# Designing a nanobody against a DUF493 domain-containing protein

Target, a DUF493 domain-containing protein from Bacteroidales: MNGKIEILENDKNQRIDDFYLTFKKKLEEIHTFPSDYVFKFIVSAEQSNIAKVHSIFENADASFSMRDSKNGKYSSITVKAPVSDADDVVIYYRQVAAIDGVMML

Starting nanobody, numbered sequentially along the chain: EVQLVESGGRLVRTGGSLRLSCAASGRTFSIVTMGWFRQAPGKEREVVAAIDLLFGNIWHADFVKGRFTISRDNAKNTVYLQMNSLKPEDTAVYYCAAGRWLSITESSFDYWGQGTQVTVSS

Backbone model:
């Protein structure tokens, strides 16, 4: 039982790692670095989730804008931050993706 | 490549319920997002709900107001749309879509089904 659970967890982590490796290659093909990068997210409209996004970018010289959905269930957050390379972009995405209920735009 | 097959669309009365299914087949190992879109006559296609297959996060458009629920079968690359409290305004062709990126923007979806018609009568 424990080994089966660990195997499933490792498979998911490997799939996530494979996704980000592919994403990095795509970024290197279509973006010129260093640059300002625009991140767009949808999160549940809870202050804790909004605060988590701000915390992830707190040292990034980032600018933020946000709009709540009409029914107030979600917030759309745009973050513009300087990045040196594709690895910087991936690091931010990995941190934001750890927030429960986040979707990318 | 990847093929998406929708099923379940039919005529239902106002207030009724319906479940749509979308099965993904082919080279599905790179699919990380699946979603439902709809297009009513004379309107632009719009996203209804989406699910990421890596983290399990779910998003629903504001207009569904808790009436629709996207879900997945973890053992299969199959997603469902449970549609409750249906209104005539929900009448549309419903499309399943799948993408290789963690985005719900329509342009990020690489693969599309042919659509299934949902008609809600008064």

All structures and binding outcomes here are computed, not measured.

## 1. S30G+W101M+I104L

In the binder's CDR3, Trp101 rests against target Phe19, Phe23 and Lys26, while Ile104 touches target Leu105 and pairs backbones with target Met104. Ser30 in CDR1 has no steady partner. Should S30G+W101M+I104L bind worse than the starting sequence?

Yes, it is predicted to bind far worse, so the start remains the parent sequence. No reliable pose emerges to show which mutation matters.

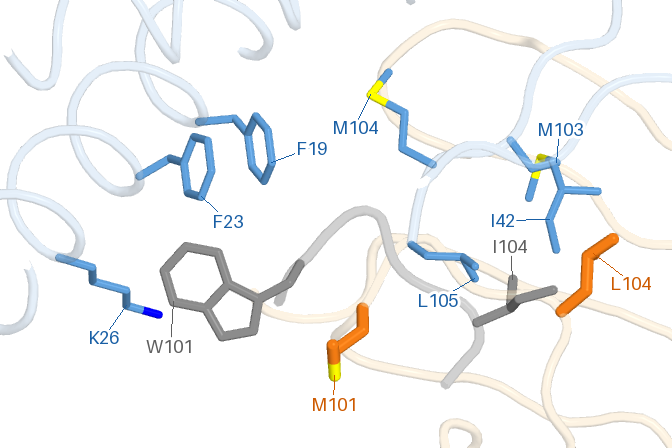
I104L and W101M, with old side chains gray, new ones orange, and target residues including Phe19, Phe23 and Met104 blue. Only one of the repeated predictions is pictured each time, with dashes for its possible hydrogen bonds; only those that persist from model to model count as bonds in the text.

## 2. L54V+F55A+N57D

In CDR2, Leu54 contacts target Arg15, Ile16 and Phe19; binder Phe55 contacts target Ile16 and Ala97; and binder Asn57 hydrogen-bonds to the target backbone at Gly101 and Val102. Is L54V+F55A+N57D expected to increase affinity?

No; a large decrease is expected, and the candidate cannot be placed confidently. Smaller side chains probably give up hydrophobic packing, and aspartate lacks asparagine's side-chain hydrogen-bond donor.

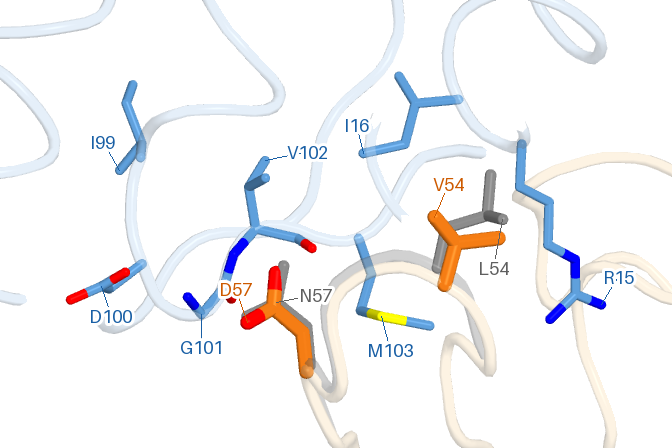
N57D and L54V overlaid on the parent's pose, with target Arg15, Ile16, Gly101 and Val102.

## 3. W59M+W101Y+L102I

Trp59 in CDR2 covers target Ile42, Tyr74 and Met103. Binder Trp101 and Leu102 share target Phe19, with the tryptophan also reaching Phe23 and Lys26. Which direction does affinity move with W59M+W101Y+L102I?

Sharply downward, in the prediction. The binding mode becomes uncertain, perhaps because two hydrophobic patches are disturbed at once.

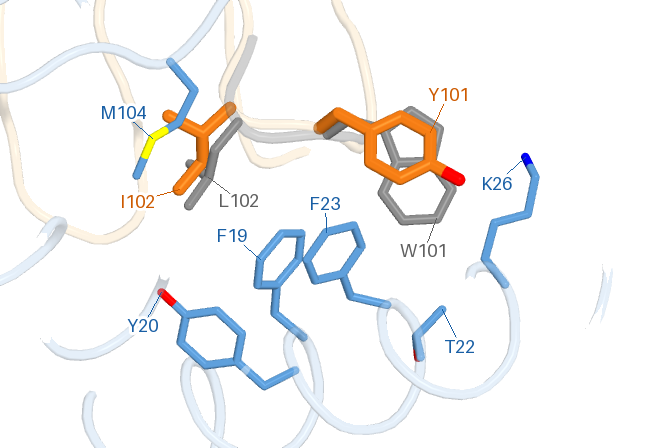
L102I and W101Y overlaid on the parent's pose, with target Phe19, Phe23 and Lys26.

## 4. F55Y+R100E+E106R

Binder Phe55 lies against target Ile16 and Ala97. In CDR3, Arg100 grazes target Phe19 and Glu106 has no lasting contact. Is F55Y+R100E+E106R bad news for binding?

No, good news: predicted binding rises greatly, and this becomes the parent sequence. Tyr55 keeps the ring's packing and adds a hydrogen bond to target Tyr20. Binder Glu100 skims target Phe19 and Lys26, while Arg106 finds no steady partner. Binder Asp62 loses its bond to target Ser69, and Trp101 its packing on target Phe19.

The new hydroxyl plausibly helps, as may a negative charge near the lysine, but neither is tested alone.

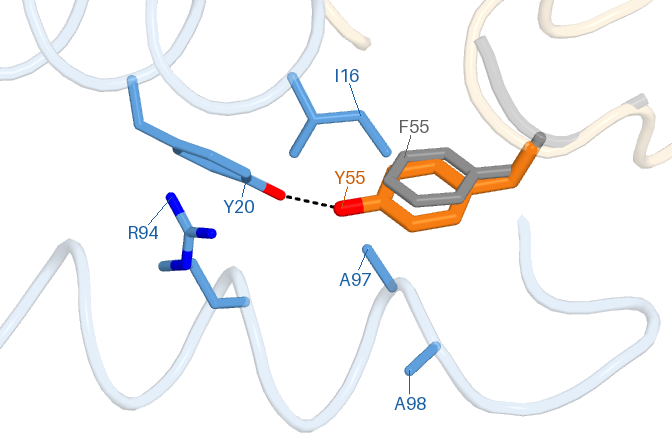
F55Y with target Ile16, Tyr20 and Ala97.

## 5. T28W+D52M+N57T

Thr28 in CDR1 brushes target Arg15. In CDR2, Asp52 touches target Met103 and Asn57 bonds to the backbone of target Gly101 and Val102. Should T28W+D52M+N57T bind worse than the parent sequence?

Yes, weaker binding is predicted. The pose shifts: Trp28 has no steady contact, and Met52 and Thr57 both meet target Met103. Binder Leu102 and Thr105 gain packing on target Tyr20 and Leu105, respectively, which may not repay the lost asparagine bonds.

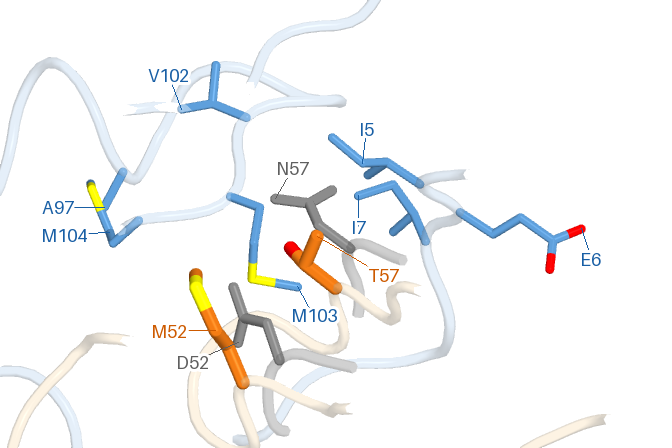
N57T and D52M with target Val102, Met103 and Met104.

## 6. E100A+L102P+T105G

Binder Leu102 sits against target Phe19 and Met104. Glu100 lightly touches target Phe19 and Lys26, as Thr105 does target Leu105. Is E100A+L102P+T105G expected to increase affinity?

No; a decrease is expected. Pro102 keeps both partners, Ala100 grazes only target Phe19, and Gly105 loses contact. Binder Trp59 and Ile104 stop packing on target Met103, and Trp101 on target Lys26, although Asp62 regains target Ser69 and Ile104 reaches target Ile42. Rigid proline and flexible glycine may reshape CDR3.

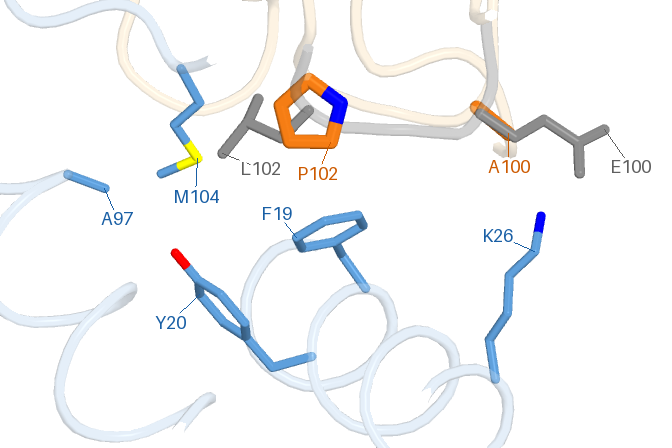
L102P and E100A with target Phe19, Lys26 and Met104.

## 7. F29W+I104Y+T105M

Binder Phe29 and Thr105 skim target Arg15 and Leu105, respectively. Ile104 contacts target Met103 and Leu105 and pairs backbones with Met104. Which way does affinity move with F29W+I104Y+T105M?

Steeply downward, as computed, with no dependable pose. A bulky tyrosine might strain the backbone pairing, though the other mutations also add bulk.

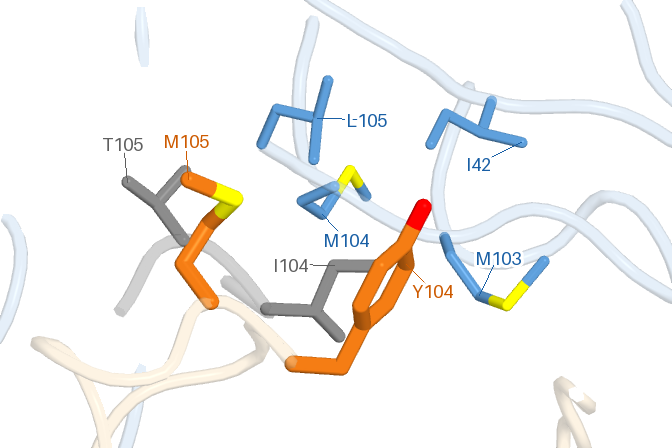
I104Y and T105M with target Met103, Met104 and Leu105.

## 8. A50S+D52S+L54D

In CDR2, Ala50 grazes target Met103, Asp52 packs against it, and Leu54 meets target Arg15, Ile16 and Phe19. Does A50S+D52S+L54D spell trouble for binding?

Yes, predicted binding suffers badly, and the complex is poorly defined. Burying aspartate against a largely hydrophobic surface is probably costly, even with an arginine nearby.

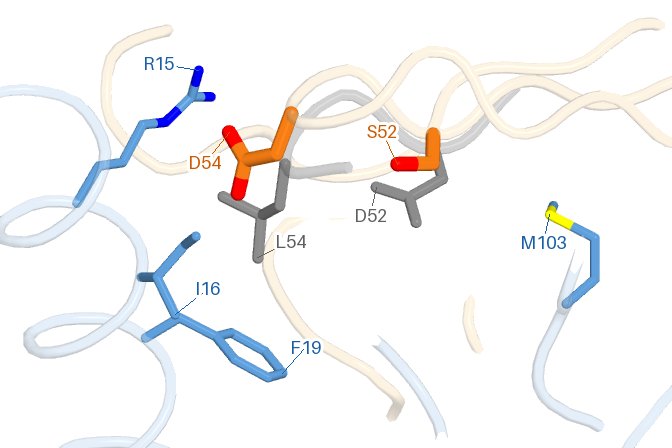
L54D and D52S overlaid on the parent's pose, with target Arg15, Ile16, Phe19 and Met103.

## 9. V32L+W59Q+W101M

Val32 in CDR1 touches target Phe19. Binder Trp59 covers target Ile42, Tyr74 and Met103, and Trp101 meets target Phe23 and Lys26. Should V32L+W59Q+W101M bind worse than the parent sequence?

Yes, far worse by prediction, without a trustworthy pose. Polar glutamine may suit its nonpolar patch poorly, and the larger Leu32 may crowd the interface.

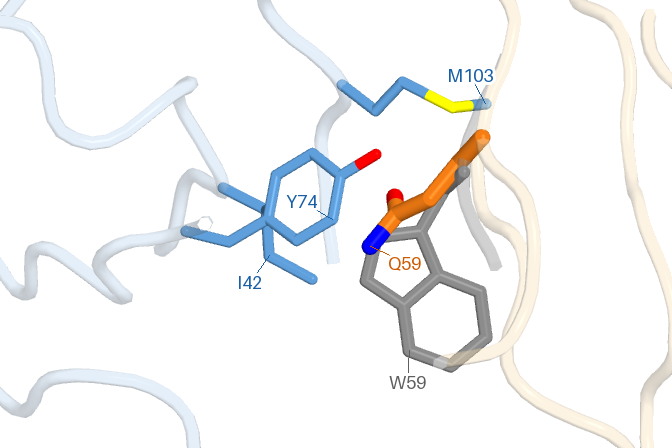
W59Q with target Ile42, Tyr74 and Met103.

## 10. N57P+W59M+I104F

Binder Asn57 bonds to the backbone of target Gly101 and Val102, and Ile104 to that of target Met104. Trp59 spans target Ile42, Tyr74 and Met103. Is N57P+W59M+I104F expected to raise affinity?

No; a large drop is expected. Pro57 still touches its partners, but those hydrogen bonds all disappear, and Met59 and Phe104 pack only against target Met103. These losses probably outweigh new contacts from binder Tyr55 to target Tyr20 and binder Ser103 to target Leu105.

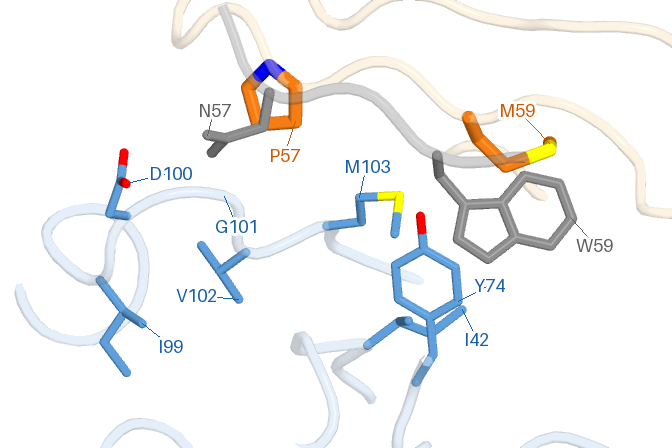
N57P and W59M with target Ile42, Tyr74, Gly101, Val102 and Met103.

## 11. F29H+N57D+L102F

Binder Phe29 brushes target Arg15, Asn57 bonds to target Gly101 and Val102, and Leu102 contacts target Phe19 and Met104. Where does affinity go with F29H+N57D+L102F?

Far downward, in the model, and no clear pose is found. Aspartate may repel backbone carbonyls, and phenylalanine may not fit the leucine's space.

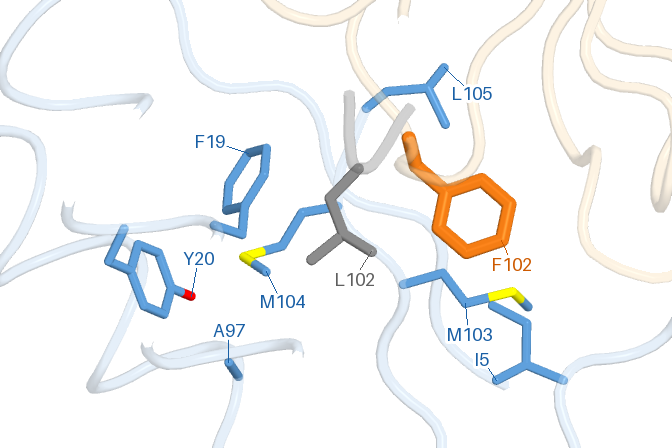
L102F with target Phe19, Tyr20 and Met104.

## 12. F29D+N57D+T105W

Binder Phe29 and Thr105 only just reach target Arg15 and Leu105, respectively, while Asn57 bonds to target Gly101 and Val102. Is F29D+N57D+T105W bad news for binding?

Yes, predicted binding suffers heavily, leaving the placement uncertain. N57D recurs among these steep losses, which suggests the amide matters, though it never changes alone.

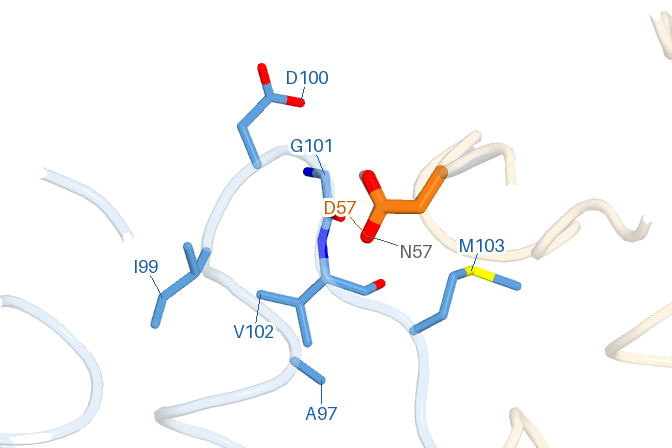
N57D overlaid on the parent's pose, with target Asp100, Gly101 and Val102.

## 13. L54V+Y55F+I104Y

Binder Leu54 rests on target Arg15, Ile16 and Phe19, Tyr55 bonds to target Tyr20, and Ile104 lies along target Met103 to Leu105. Should L54V+Y55F+I104Y bind worse than the parent sequence?

Yes, it is expected to bind much worse, and no convincing pose appears. Phenylalanine cannot supply the hydroxyl bond, but the starting design docks with Phe55, so the other mutations probably contribute.

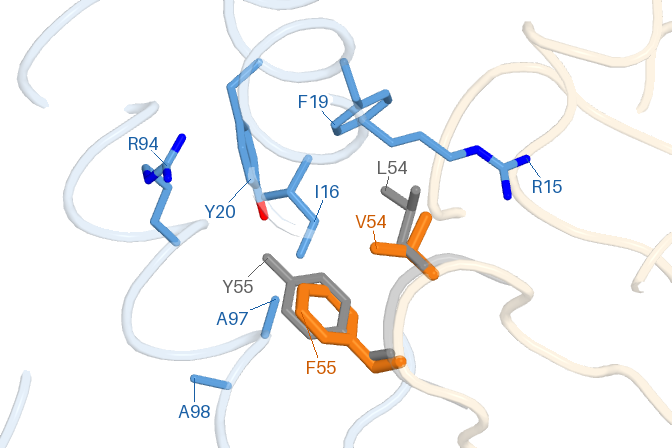
Y55F and L54V overlaid on the parent's pose, with target Ile16, Phe19, Tyr20 and Ala97.

## 14. D52N+W59L+W101M

Binder Asp52 contacts target Met103, Trp59 covers target Ile42, Tyr74 and Met103, and Trp101 meets target Phe23 and Lys26. Is D52N+W59L+W101M expected to increase affinity?

Yes, an increase is expected, and this becomes the parent sequence. Leu59 keeps the tryptophan's partners, Met101 keeps its predecessor's and adds target Phe19, and Asn52 only grazes target Met103. The backbone of binder Phe29 gains a hydrogen bond to target Arg15, and binder Asp62 gains bonds to target Ser69 and the Asn71 backbone.

Smaller hydrophobic side chains may let the surfaces settle together. W101M also appears in candidates 1 and 9, which fare badly, so the credit belongs to the combination.

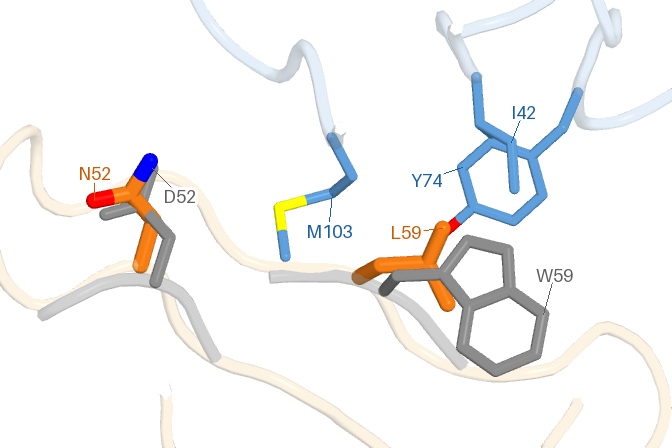
W59L and D52N with target Ile42, Tyr74 and Met103.

## 15. I31Q+L54M+M101Y

The backbone of Ile31 in CDR1 bonds to target Arg15. Binder Leu54 contacts target Arg15, Ile16 and Phe19, and Met101 contacts target Phe19, Phe23 and Lys26. Which direction does affinity move with I31Q+L54M+M101Y?

Strongly downward, by prediction, with no reliable pose. Changing several shapes along one target helix may spoil the fit.

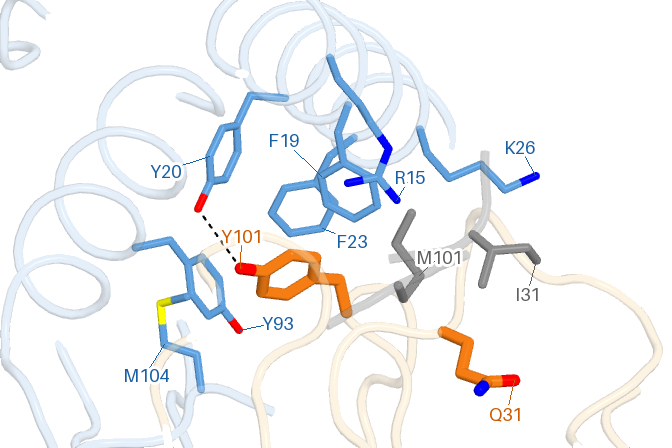
M101Y and I31Q with target Arg15, Phe19, Phe23 and Lys26.

## 16. I31Q+L54Y+E100K

Binder Ile31 bonds to target Arg15, Leu54 lies on target Arg15, Ile16 and Phe19, and Glu100 skims target Phe19 and Lys26. Frankly, does I31Q+L54Y+E100K hurt binding?

Yes, modelled binding falls a long way, and the pose is unresolved. Tyrosine may be too large here, and the new lysine could repel target Lys26.

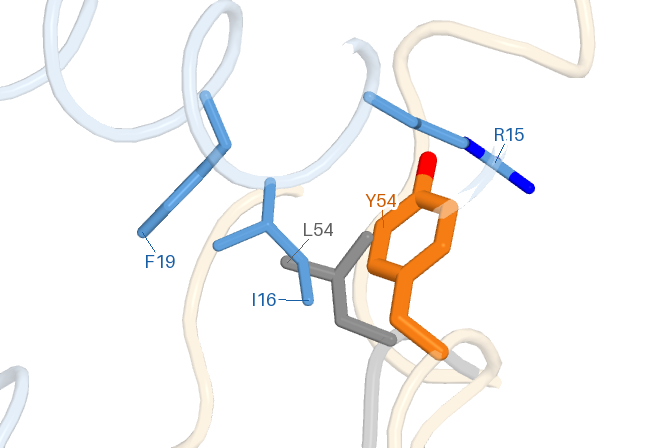
L54Y overlaid on the parent's pose, with target Arg15, Ile16 and Phe19.

## 17. L54W+N57L+L59F

Binder Leu54 touches target Arg15, Ile16 and Phe19, Asn57 bonds to target Gly101 and Val102, and Leu59 meets target Ile42, Tyr74 and Met103. Should L54W+N57L+L59F bind worse than the parent sequence?

Yes, far weaker binding is predicted, without a credible pose. Leucine's side chain cannot replace asparagine's hydrogen bonds, and Trp54 may crowd the target helix.

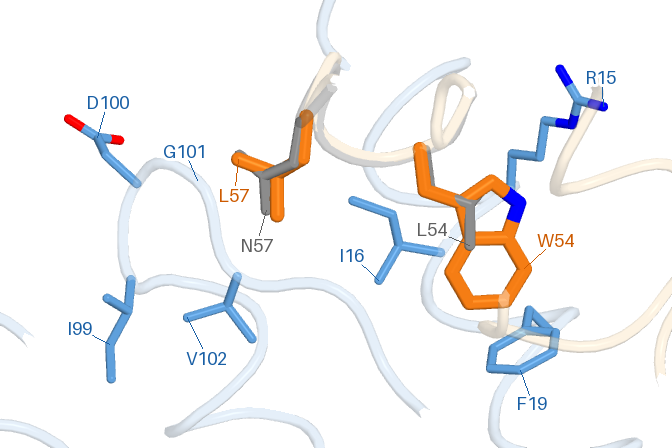
N57L and L54W overlaid on the parent's pose, with target Ile16, Phe19, Gly101 and Val102.

## 18. I31M+Y55R+L102F

Binder Ile31 bonds to target Arg15, Tyr55 engages target Ile16, Tyr20 and Ala97, and Leu102 touches target Phe19 and Met104. Is I31M+Y55R+L102F expected to improve affinity?

No; a large decrease is expected, and the binding mode is unclear. Arginine puts charge where a ring lay on nonpolar residues, which is probably unfavorable, and Phe102 may again be too bulky.

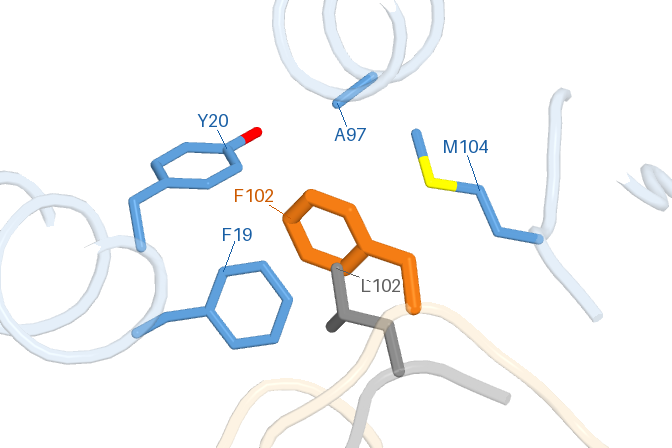
L102F with target Phe19, Tyr20, Ala97 and Met104.

## Which design comes out best?

Candidate 14 does, carrying F55Y+R100E+E106R and D52N+W59L+W101M. It has a confidently modelled interface and is predicted to bind far better than the start.

Final sequence: EVQLVESGGRLVRTGGSLRLSCAASGRTFSIVTMGWFRQAPGKEREVVAAINLLYGNILHADFVKGRFTISRDNAKNTVYLQMNSLKPEDTAVYYCAAGEMLSITRSSFDYWGQGTQVTVSS

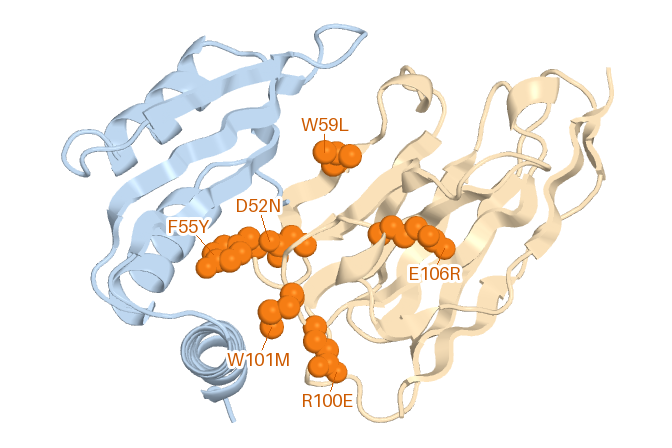
The final complex, with the target pale blue, the binder pale orange, and side chains that differ from the start as orange spheres.

## What does this target want from a binder?

Because mutations always come in groups, each positional preference is an inference. Along the target helix from Arg15 to Lys26, the predictions favor modestly sized hydrophobic side chains: binder Val32, Leu54, Met101 and Leu102. They also favor Tyr55, which combines ring packing with a hydrogen bond to target Tyr20. On the neighboring surface, binder Leu59 suits target Ile42, Tyr74 and Met103, while binder Ile104 packs beside its backbone bond to target Met104.

Polar contacts appear to align these patches. Binder Asn57 offers a neutral amide to the backbone of target Gly101 and Val102, the CDR1 backbone holds target Arg15, and framework His60 and Asp62 engage target Tyr74 and the Ser69 to Asn71 loop, respectively.

The predictions argue against replacing binder Leu54, Asn57, Leu102 or Ile104, since every candidate that does so falls behind. They also discourage putting charge on the hydrophobic patches, adding aromatic bulk where an aliphatic side chain already fits, and trading hydrogen bonds to the target backbone for extra packing.